Recognition of an Rrf2 family regulator by a helical minibinder

The surface that this binder covers belongs to a bacterial Rrf2 family transcriptional regulator. It is mostly helical, with a short glycine-isoleucine-proline loop, and it combines a nonpolar patch of phenylalanine, leucine and isoleucine with charged lysine, arginine and glutamate side chains. The binder, 92 residues long, meets it mainly through its second and fourth helices.

Target sequence: MRLSKKTEYALRALMYASRFPEGTTFQIRDLAERNGIPKKFLELILLELKNAGMLSSRRGVGGGYLLARRPDSIRSSEIVEVFEGPMAARDRQKGSGRTEKEGASPAVSRLVEEASGAAAAVFSRSTLADLVREEDDATQRRRSNMMYFI

Starting binder sequence: HVSVNIEELEELLEELENAESVDELFDLATDRGRYEDKYEEMEEEGADEDELREIRRILRDGVRAMRRFIRRNRDEFENAPSFLEYLEYVMR

Structure prediction before any mutation:
């Protein structure tokens, strides 16, 4: 399974935002520079995250974006679903263009449903805080490995 | 302070013109977007007007290359309309 670039940028933007103290704003320009994401791409992404209730914006001098919820309260599945749509097994039952009327094999449908459920479960267990912690752990491992070869 | 390497930007334009997949086009469009951000910073700093004009020309040629790719590969975007929407936005 591969996430869209848009979803990957959204995850990285929220991870960046989660590193700020509660209530602290950040600027889109700084997010763009630090993460190598062009501002125009971020403009649409941040607006979508704000509309989904994960970011807030503040107007005026010193304004910008900030997390609307704590990182440990934002499930990865919530973030992914903003950009990919529902990924749970019920997606197959509700999804545009996918119905049982096409004569789908019950066994194949069940297999697909199980796989979709497993993927949804992984995203639902993981929070934004978990992603940040995992990123920090991975970064530490890379730095340690580089030190062995200098 | 902020500068753009013209040769690297010309190389990016060539890559845009020769892109072979939607994923490649999106990666190249992202790179172009970074140069566009640098151009805006140079403009704010009052960089040389001839240099700004040359960079702007290459950036606009990149837009034309992206539009040609999209036109030639419509089938690829019919199943990923959100990619097209984002590309259209960054080409403004």
């Amino acid at each position: 399974m591969r996430l869209s670039k848009k979803t990957e940028y959204a995850l990285r933007a929220l991870m960046y935002a989660s590193r700020f103290p509660e209530g602290t704003t950040f600027q889109i320009r700084d997010l763009a520079e630090r993460n190598g994401i062009p501002k125009k791409f971020l403009e649409l992404i941040l607006l979508e995250l704000k509309n989904a209730g994960m970011l807030s914006s503040r107007r005026g001098v010193g304004g910008g974006y900030l997390l609307a919820r704590r990182p440990d309260s934002i499930r990865s599945s919530e973030i992914v679903e903003v950009f990919e749509g529902p990924m749970a097994a019920r997606d197959r039952q509700k999804g545009s263009g996918r119905t049982e009327k096409e004569g789908a094999s019950p066994a194949v449908s069940r297999l697909v449903e199980e796989a979709s459920g497993a993927a949804a479960a992984v995203f639902s267990r993981s929070t934004l805080a978990d992603l940040v912690r995992e990123e920090d752990d991975a970064t530490q491992r890379r730095r340690s490995n580089m030190m062995y070869f200098i | 302070h902020v500068s753009v390497n013209i040769e690297e930007l010309e190389e990016l334009l060539e890559e845009l013109e020769n892109a072979e997949s939607v994923d490649e086009l999106f990666d190249l469009a992202t790179d172009r977007g970074r140069y566009e951000d640098k151009y805006e910073e140079m403009e704010e700093e009052g960089a040389d007007e001839d240099e700004l004009r040359e960079i702007r020309r290459i950036l606009r040629d990149g837009v034309r290359a992206m539009r040609r790719f999209i036109r030639r590969n419509r089938d690829e975007f019919e199943n990923a309309p959100s990619f097209l929407e984002y590309l259209e936005y960054v080409m403004r």

None of these binders has been made or assayed; all structures and binding effects are computed. Each variant is built from the template, the best design up to that point, and is compared with it.

1. With D37Q, in helix 2, the design is expected to be a much weaker binder. The template's aspartate lies against target K39 and hydrogen-bonds to its backbone, whereas the glutamine variant cannot be placed reliably on the target. A short, charged acceptor probably suits this backbone site better than a longer, neutral amide. D37 stays.

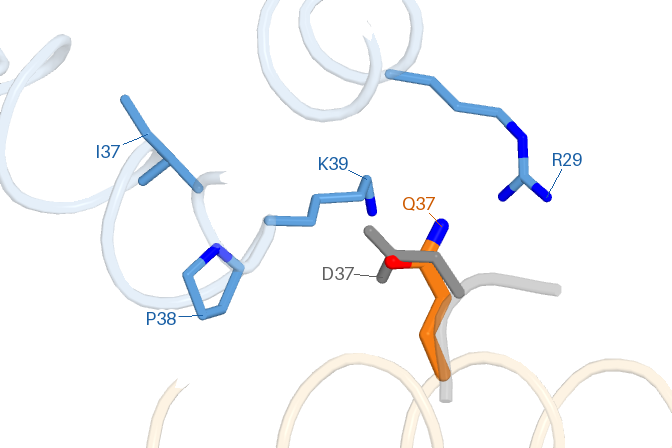
D37Q, with the old side chain in gray, the new one in orange, and target R29, I37, P38 and K39 in blue. Only one of the repeated predictions is pictured each time, with dashes for its possible hydrogen bonds; the text follows the consensus of the predictions, so the two can differ.

2. F83M, in the binder's helix 4, is expected to reduce affinity sharply. The phenylalanine rests on target S4, and with methionine there is no well-defined bound arrangement. The edit trades a rigid ring for a flexible chain, but the modest contact with serine hardly explains so large an effect. The template is unchanged.

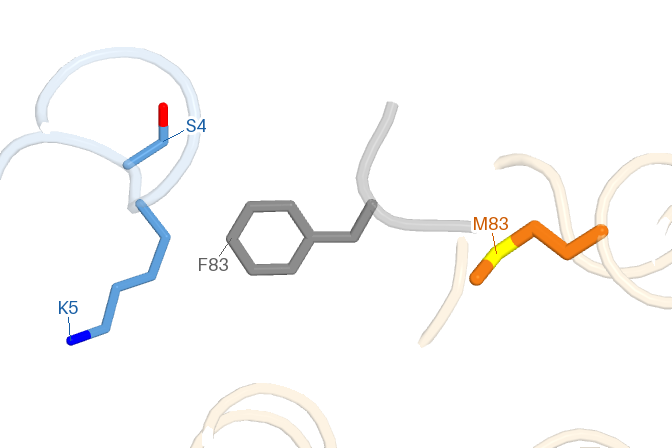
F83M beside target S4 and K5, with the variant superimposed on the template's pose.

3. F83I, at the same binder position, is also expected to give a far weaker binder. The ring that meets target S4 gives way to a branched aliphatic group, and the complex again becomes uncertain. Hydrophobicity alone does not seem to replace phenylalanine, and the edit is dropped.

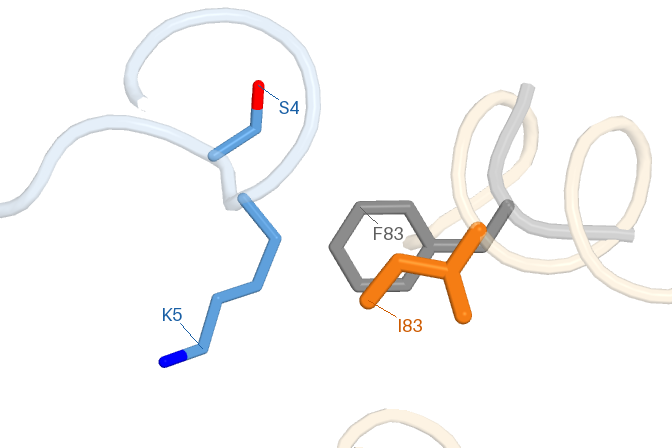
F83I overlaid on the template's pose, near target S4 and K5.

4. A large reduction in affinity is expected from E36A, in helix 2. The binder's glutamate forms a salt bridge with target K40. Alanine favors a helix but has neither the reach nor the charge to pair with lysine, which may be why the variant finds no convincing position on the target. E36 is retained.

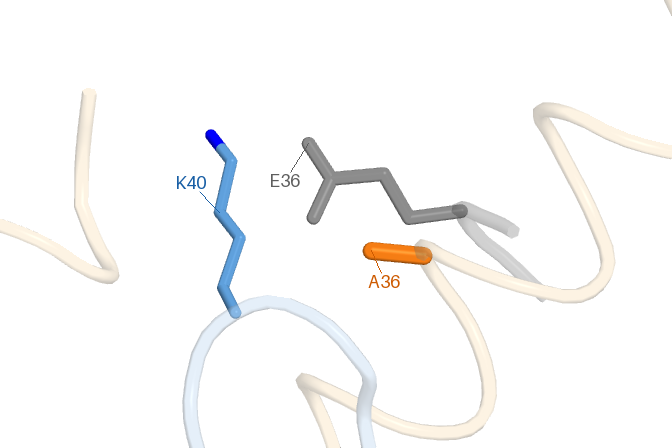
E36A and target K40.

5. Y89E, in helix 4, is expected to make the design a much weaker binder. The tyrosine lies across target K40, E43 and L44 and hydrogen-bonds to E43; with glutamate, the binding mode is unresolved. Likely causes are the loss of the broad ring and the arrival of a negative charge near target E43. The template keeps Y89.

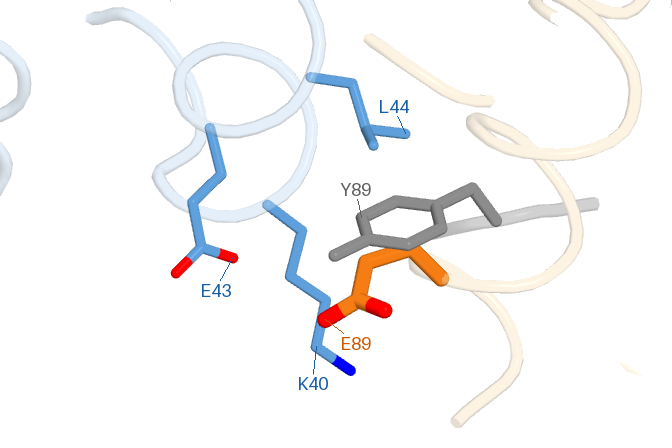
Y89E with target K40, E43 and L44.

6. G33M, in helix 2, is expected to reduce affinity greatly. The glycine only grazes target P38, and the methionine variant has no dependable docked structure. A lightly contacting glycine need not mark a cavity to fill: here the absence of a side chain may let the helix approach the target closely. G33 remains.

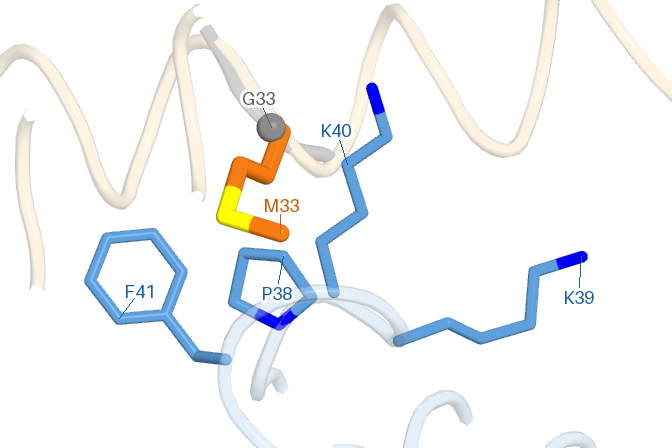
G33M laid onto the template's pose, with target P38, K39, K40 and F41.

7. The variant combining F83W and Y89V is expected to be a weaker binder. In the template, F83 touches target S4 and Y89 covers target K40, E43 and L44, while the variant's contacts cannot be assigned. Valine lacks the hydroxyl that bonds to target E43, and tryptophan adds bulk, but their effects cannot be separated. Neither edit is kept.

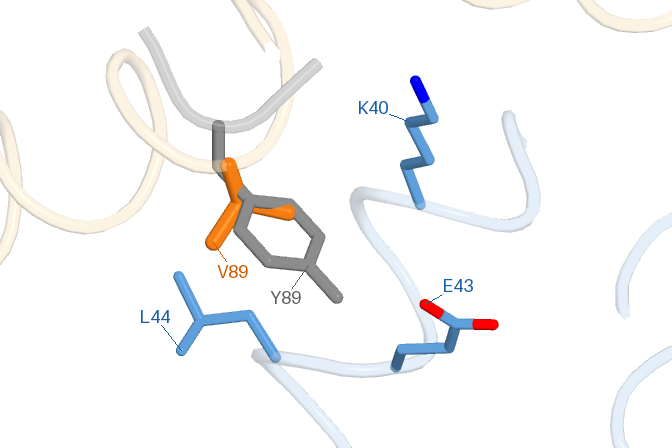
Y89V among target K40, E43 and L44.

8. E41R, in helix 2, is expected to enhance affinity. The original glutamate sits near the like-charged target E33. Arginine forms a salt bridge with that residue and leans against target R29, so turning repulsion into attraction appears to outweigh the new proximity of positive charges. Helix 4 adjusts too: binder Y86 now meets target F41 but loses K6, I45 and its hydrogen bond to E48, and binder E85 comes near target E48. This variant becomes the template.

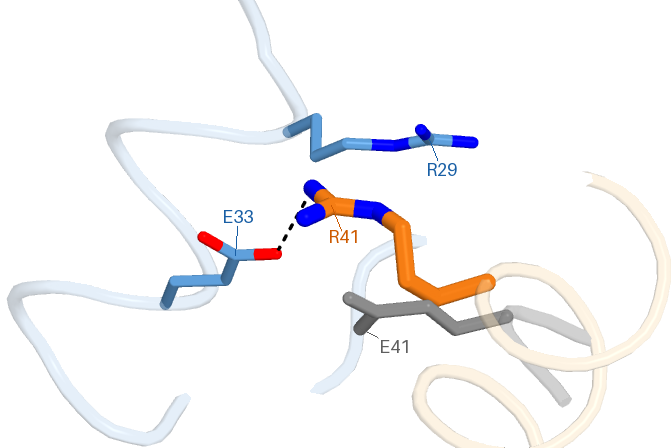
E41R with target R29 and E33.

9. With Y86L, in helix 4, the design is expected to be a stronger binder. The tyrosine in this template rests only on target F41, whereas leucine reaches K6, F41 and L44, suggesting a better fit to the nonpolar patch. Elsewhere, binder D23 gains a salt bridge with target R2, binder S82 hydrogen-bonds to target K6, and binder E36 settles against target K40, although binder R34 loses its packing on target G36. The edit is carried forward.

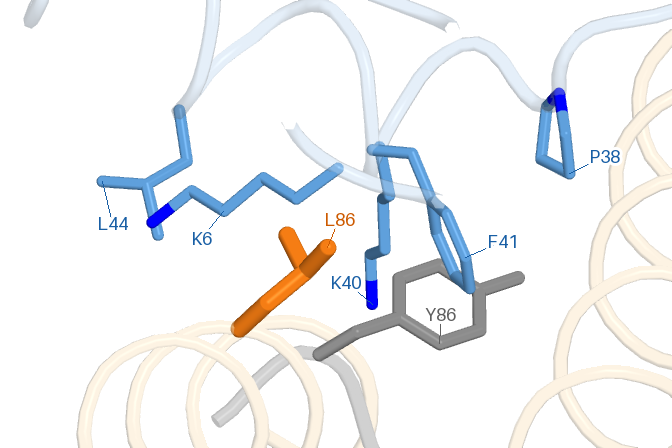
Y86L surrounded by target K6, P38, K40, F41 and L44.

10. Enhanced affinity is expected from the binder edit F83T. Threonine gives up the ring's contact with target S4 and makes no persistent contact of its own. Binder S82 exchanges its hydrogen bond to target K6 for packing, while binder D27 loses a salt bridge with target K5 and binder V90 loses contact with target K40. These changes do not explain the gain. A small polar residue may suit the site, though methionine and isoleucine were tried on a different template. T83 joins the template.

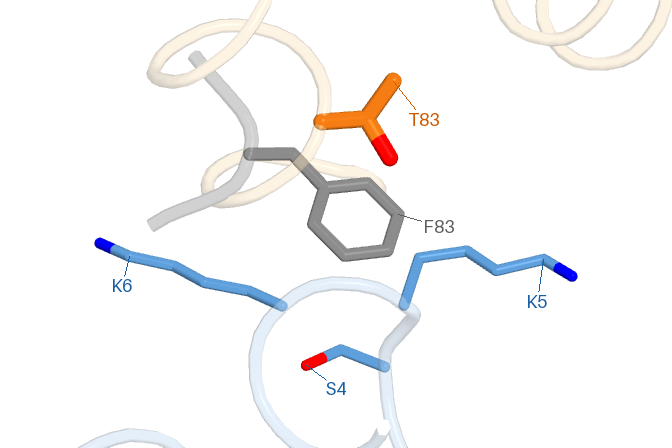
F83T near target S4, K5 and K6.

11. D37H is expected to yield a far weaker binder. Histidine contacts target R29 and E33 and hydrogen-bonds to E33, but it abandons the aspartate's packing on target K39 and the bond to its backbone. Together with D37Q, this suggests that the backbone bond helps position helix 2 in a way that new side-chain contacts cannot replace. The aspartate stays.

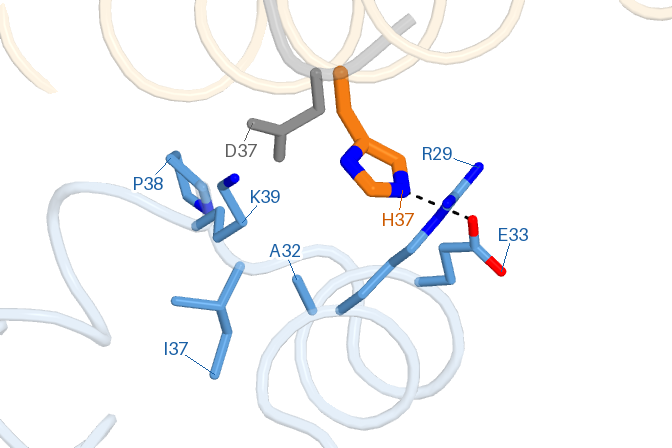
D37H with target R29, A32, E33, I37, P38 and K39.

12. Together, F26R in helix 2 and E85H in helix 4 are expected to reduce affinity severely. Binder F26 spans target K5, Y9 and F41, but arginine keeps only K5. Histidine at binder position 85 touches target L44 and relieves the like-charge pairing with E48, at the cost of a salt bridge with K6. Binder S82 and L86 also lose contact with target K6. Both the aromatic packing and the hold on this lysine may matter, and both edits are discarded.

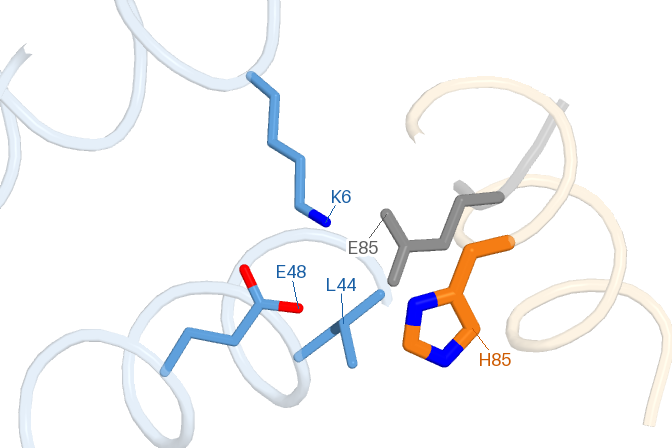
E85H with target K6, L44 and E48.

13. The variant pairing F26R with Y89F is expected to be a much weaker binder. Arginine again loses target Y9 and F41, and here it lies near the positive charge of target R2. Binder F89 preserves the packing on target K40, E43 and L44 but cannot hydrogen-bond to E43. Suspicion falls on F26R, which this variant shares with the previous one, although it is never tried alone. The template stands.

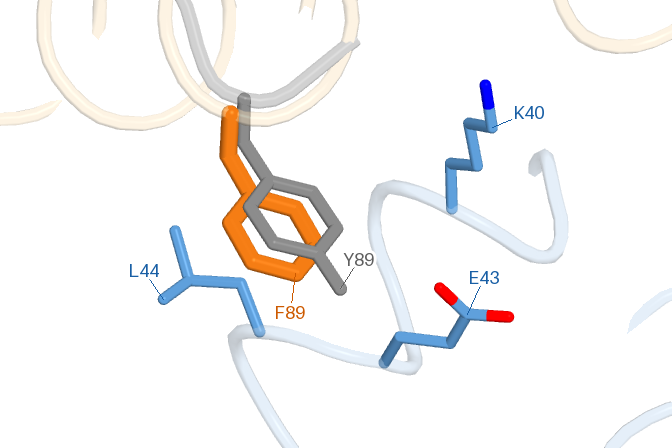
Y89F beside target K40, E43 and L44.

14. R41L combined with L86V is expected to reduce affinity. Leucine at binder position 41 forfeits the salt bridge with target E33 and only brushes R29. The shorter valine at position 86 holds target K6 and F41 but no longer reaches L44 or I45. Either loss could contribute, and gains elsewhere, including a salt bridge from binder D27 to target K5, apparently do not compensate. The pair is set aside.

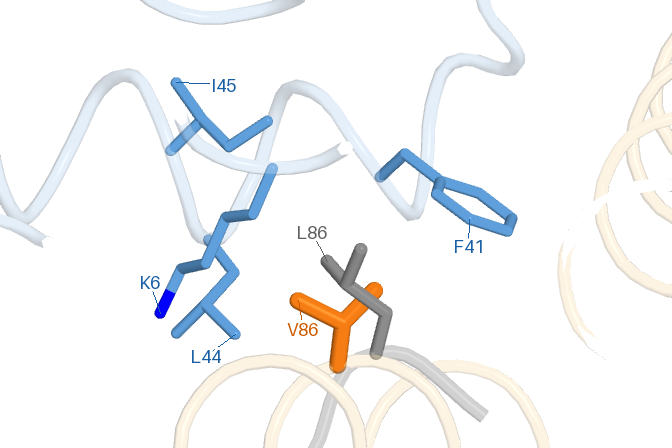
L86V with target K6, F41, L44 and I45.

15. With R34L in helix 2 and L86Y in helix 4, the design is expected to be a stronger binder. Leucine replaces the arginine's hydrogen bond to the backbone of target G36 with packing along the G36, I37 and P38 loop. The restored tyrosine keeps the contacts that L86 makes with target K6, F41, L44 and I45, and adds packing and a hydrogen bond with E48. It is thus much better engaged than the tyrosine replaced in variant 9, which suggests that its value depends on its surroundings. Neither edit can be credited alone, and both enter the template.

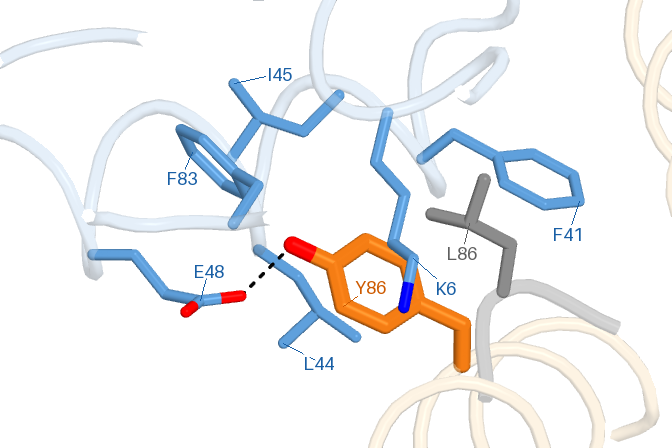
L86Y with the target's K6, F41, L44, I45, E48 and F83.

16. L34I is expected to leave affinity about the same. Isoleucine covers target G36, I37 and P38 just as leucine does, so the loop seems to accept either branching pattern. The template keeps L34.

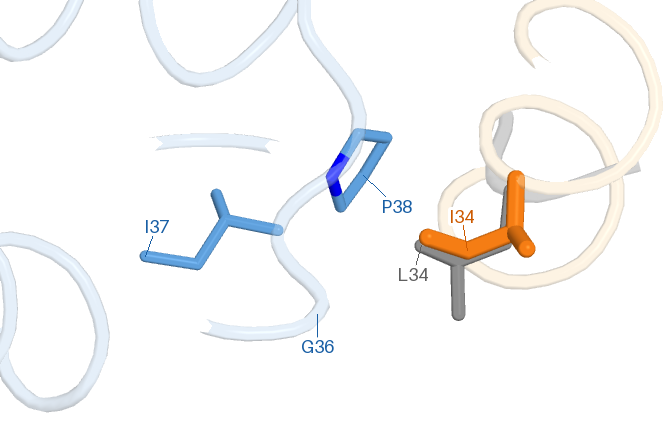
L34I beside target G36, I37 and P38.

The best design overall is variant 15, which is expected to be a far stronger binder than the starting design. It carries R34L, E41R and F83T, with position 86 back at tyrosine. Its interface is predicted with confidence, and in this complex binder S82 and T83 both hydrogen-bond to target K6.

Final binder sequence: HVSVNIEELEELLEELENAESVDELFDLATDRGLYEDKYERMEEEGADEDELREIRRILRDGVRAMRRFIRRNRDEFENAPSTLEYLEYVMR

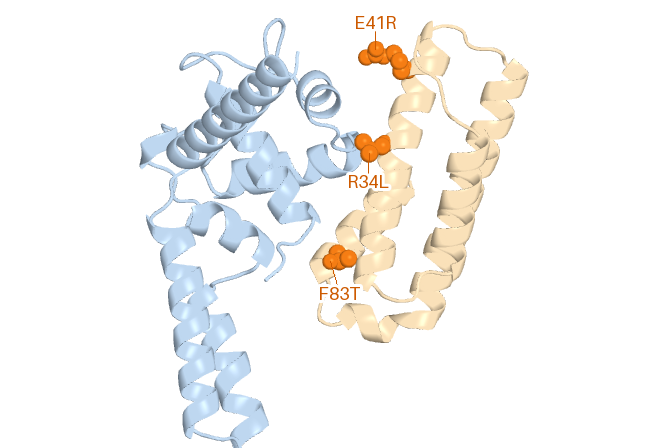
The whole final complex, with the target in pale blue, the binder in pale orange, and side chains that differ from the start as orange spheres.

On helix 2, the predictions favor charges matched to those of the target: binder E36 opposite target K40, and binder R41 opposite target E33. Binder E40 and E44 extend this pattern to target K39 and R29, though neither was varied. Binder position 37 is best served by aspartate, bonded to the backbone of target K39. The same helix offers the F26 ring to target K5, K6 and F41, and leucine or isoleucine at position 34 to the target's loop, next to a glycine at binder position 33.

On helix 4, the predictions favor side chains that cover the patch around target F41, L44 and I45. Tyrosines at binder positions 86 and 89 do so while hydrogen-bonding to target E48 and E43, and leucine can also serve at 86. Threonine is preferred at binder position 83, for reasons the contacts leave unclear.

The predictions argue against methionine at binder position 33, loss of the acid at 36 or 37, glutamate at 41 or 89, and methionine or isoleucine at 83. Arginine at 26, leucine at 41 and valine at 86 or 89 also look unfavorable, though that evidence comes only from paired edits.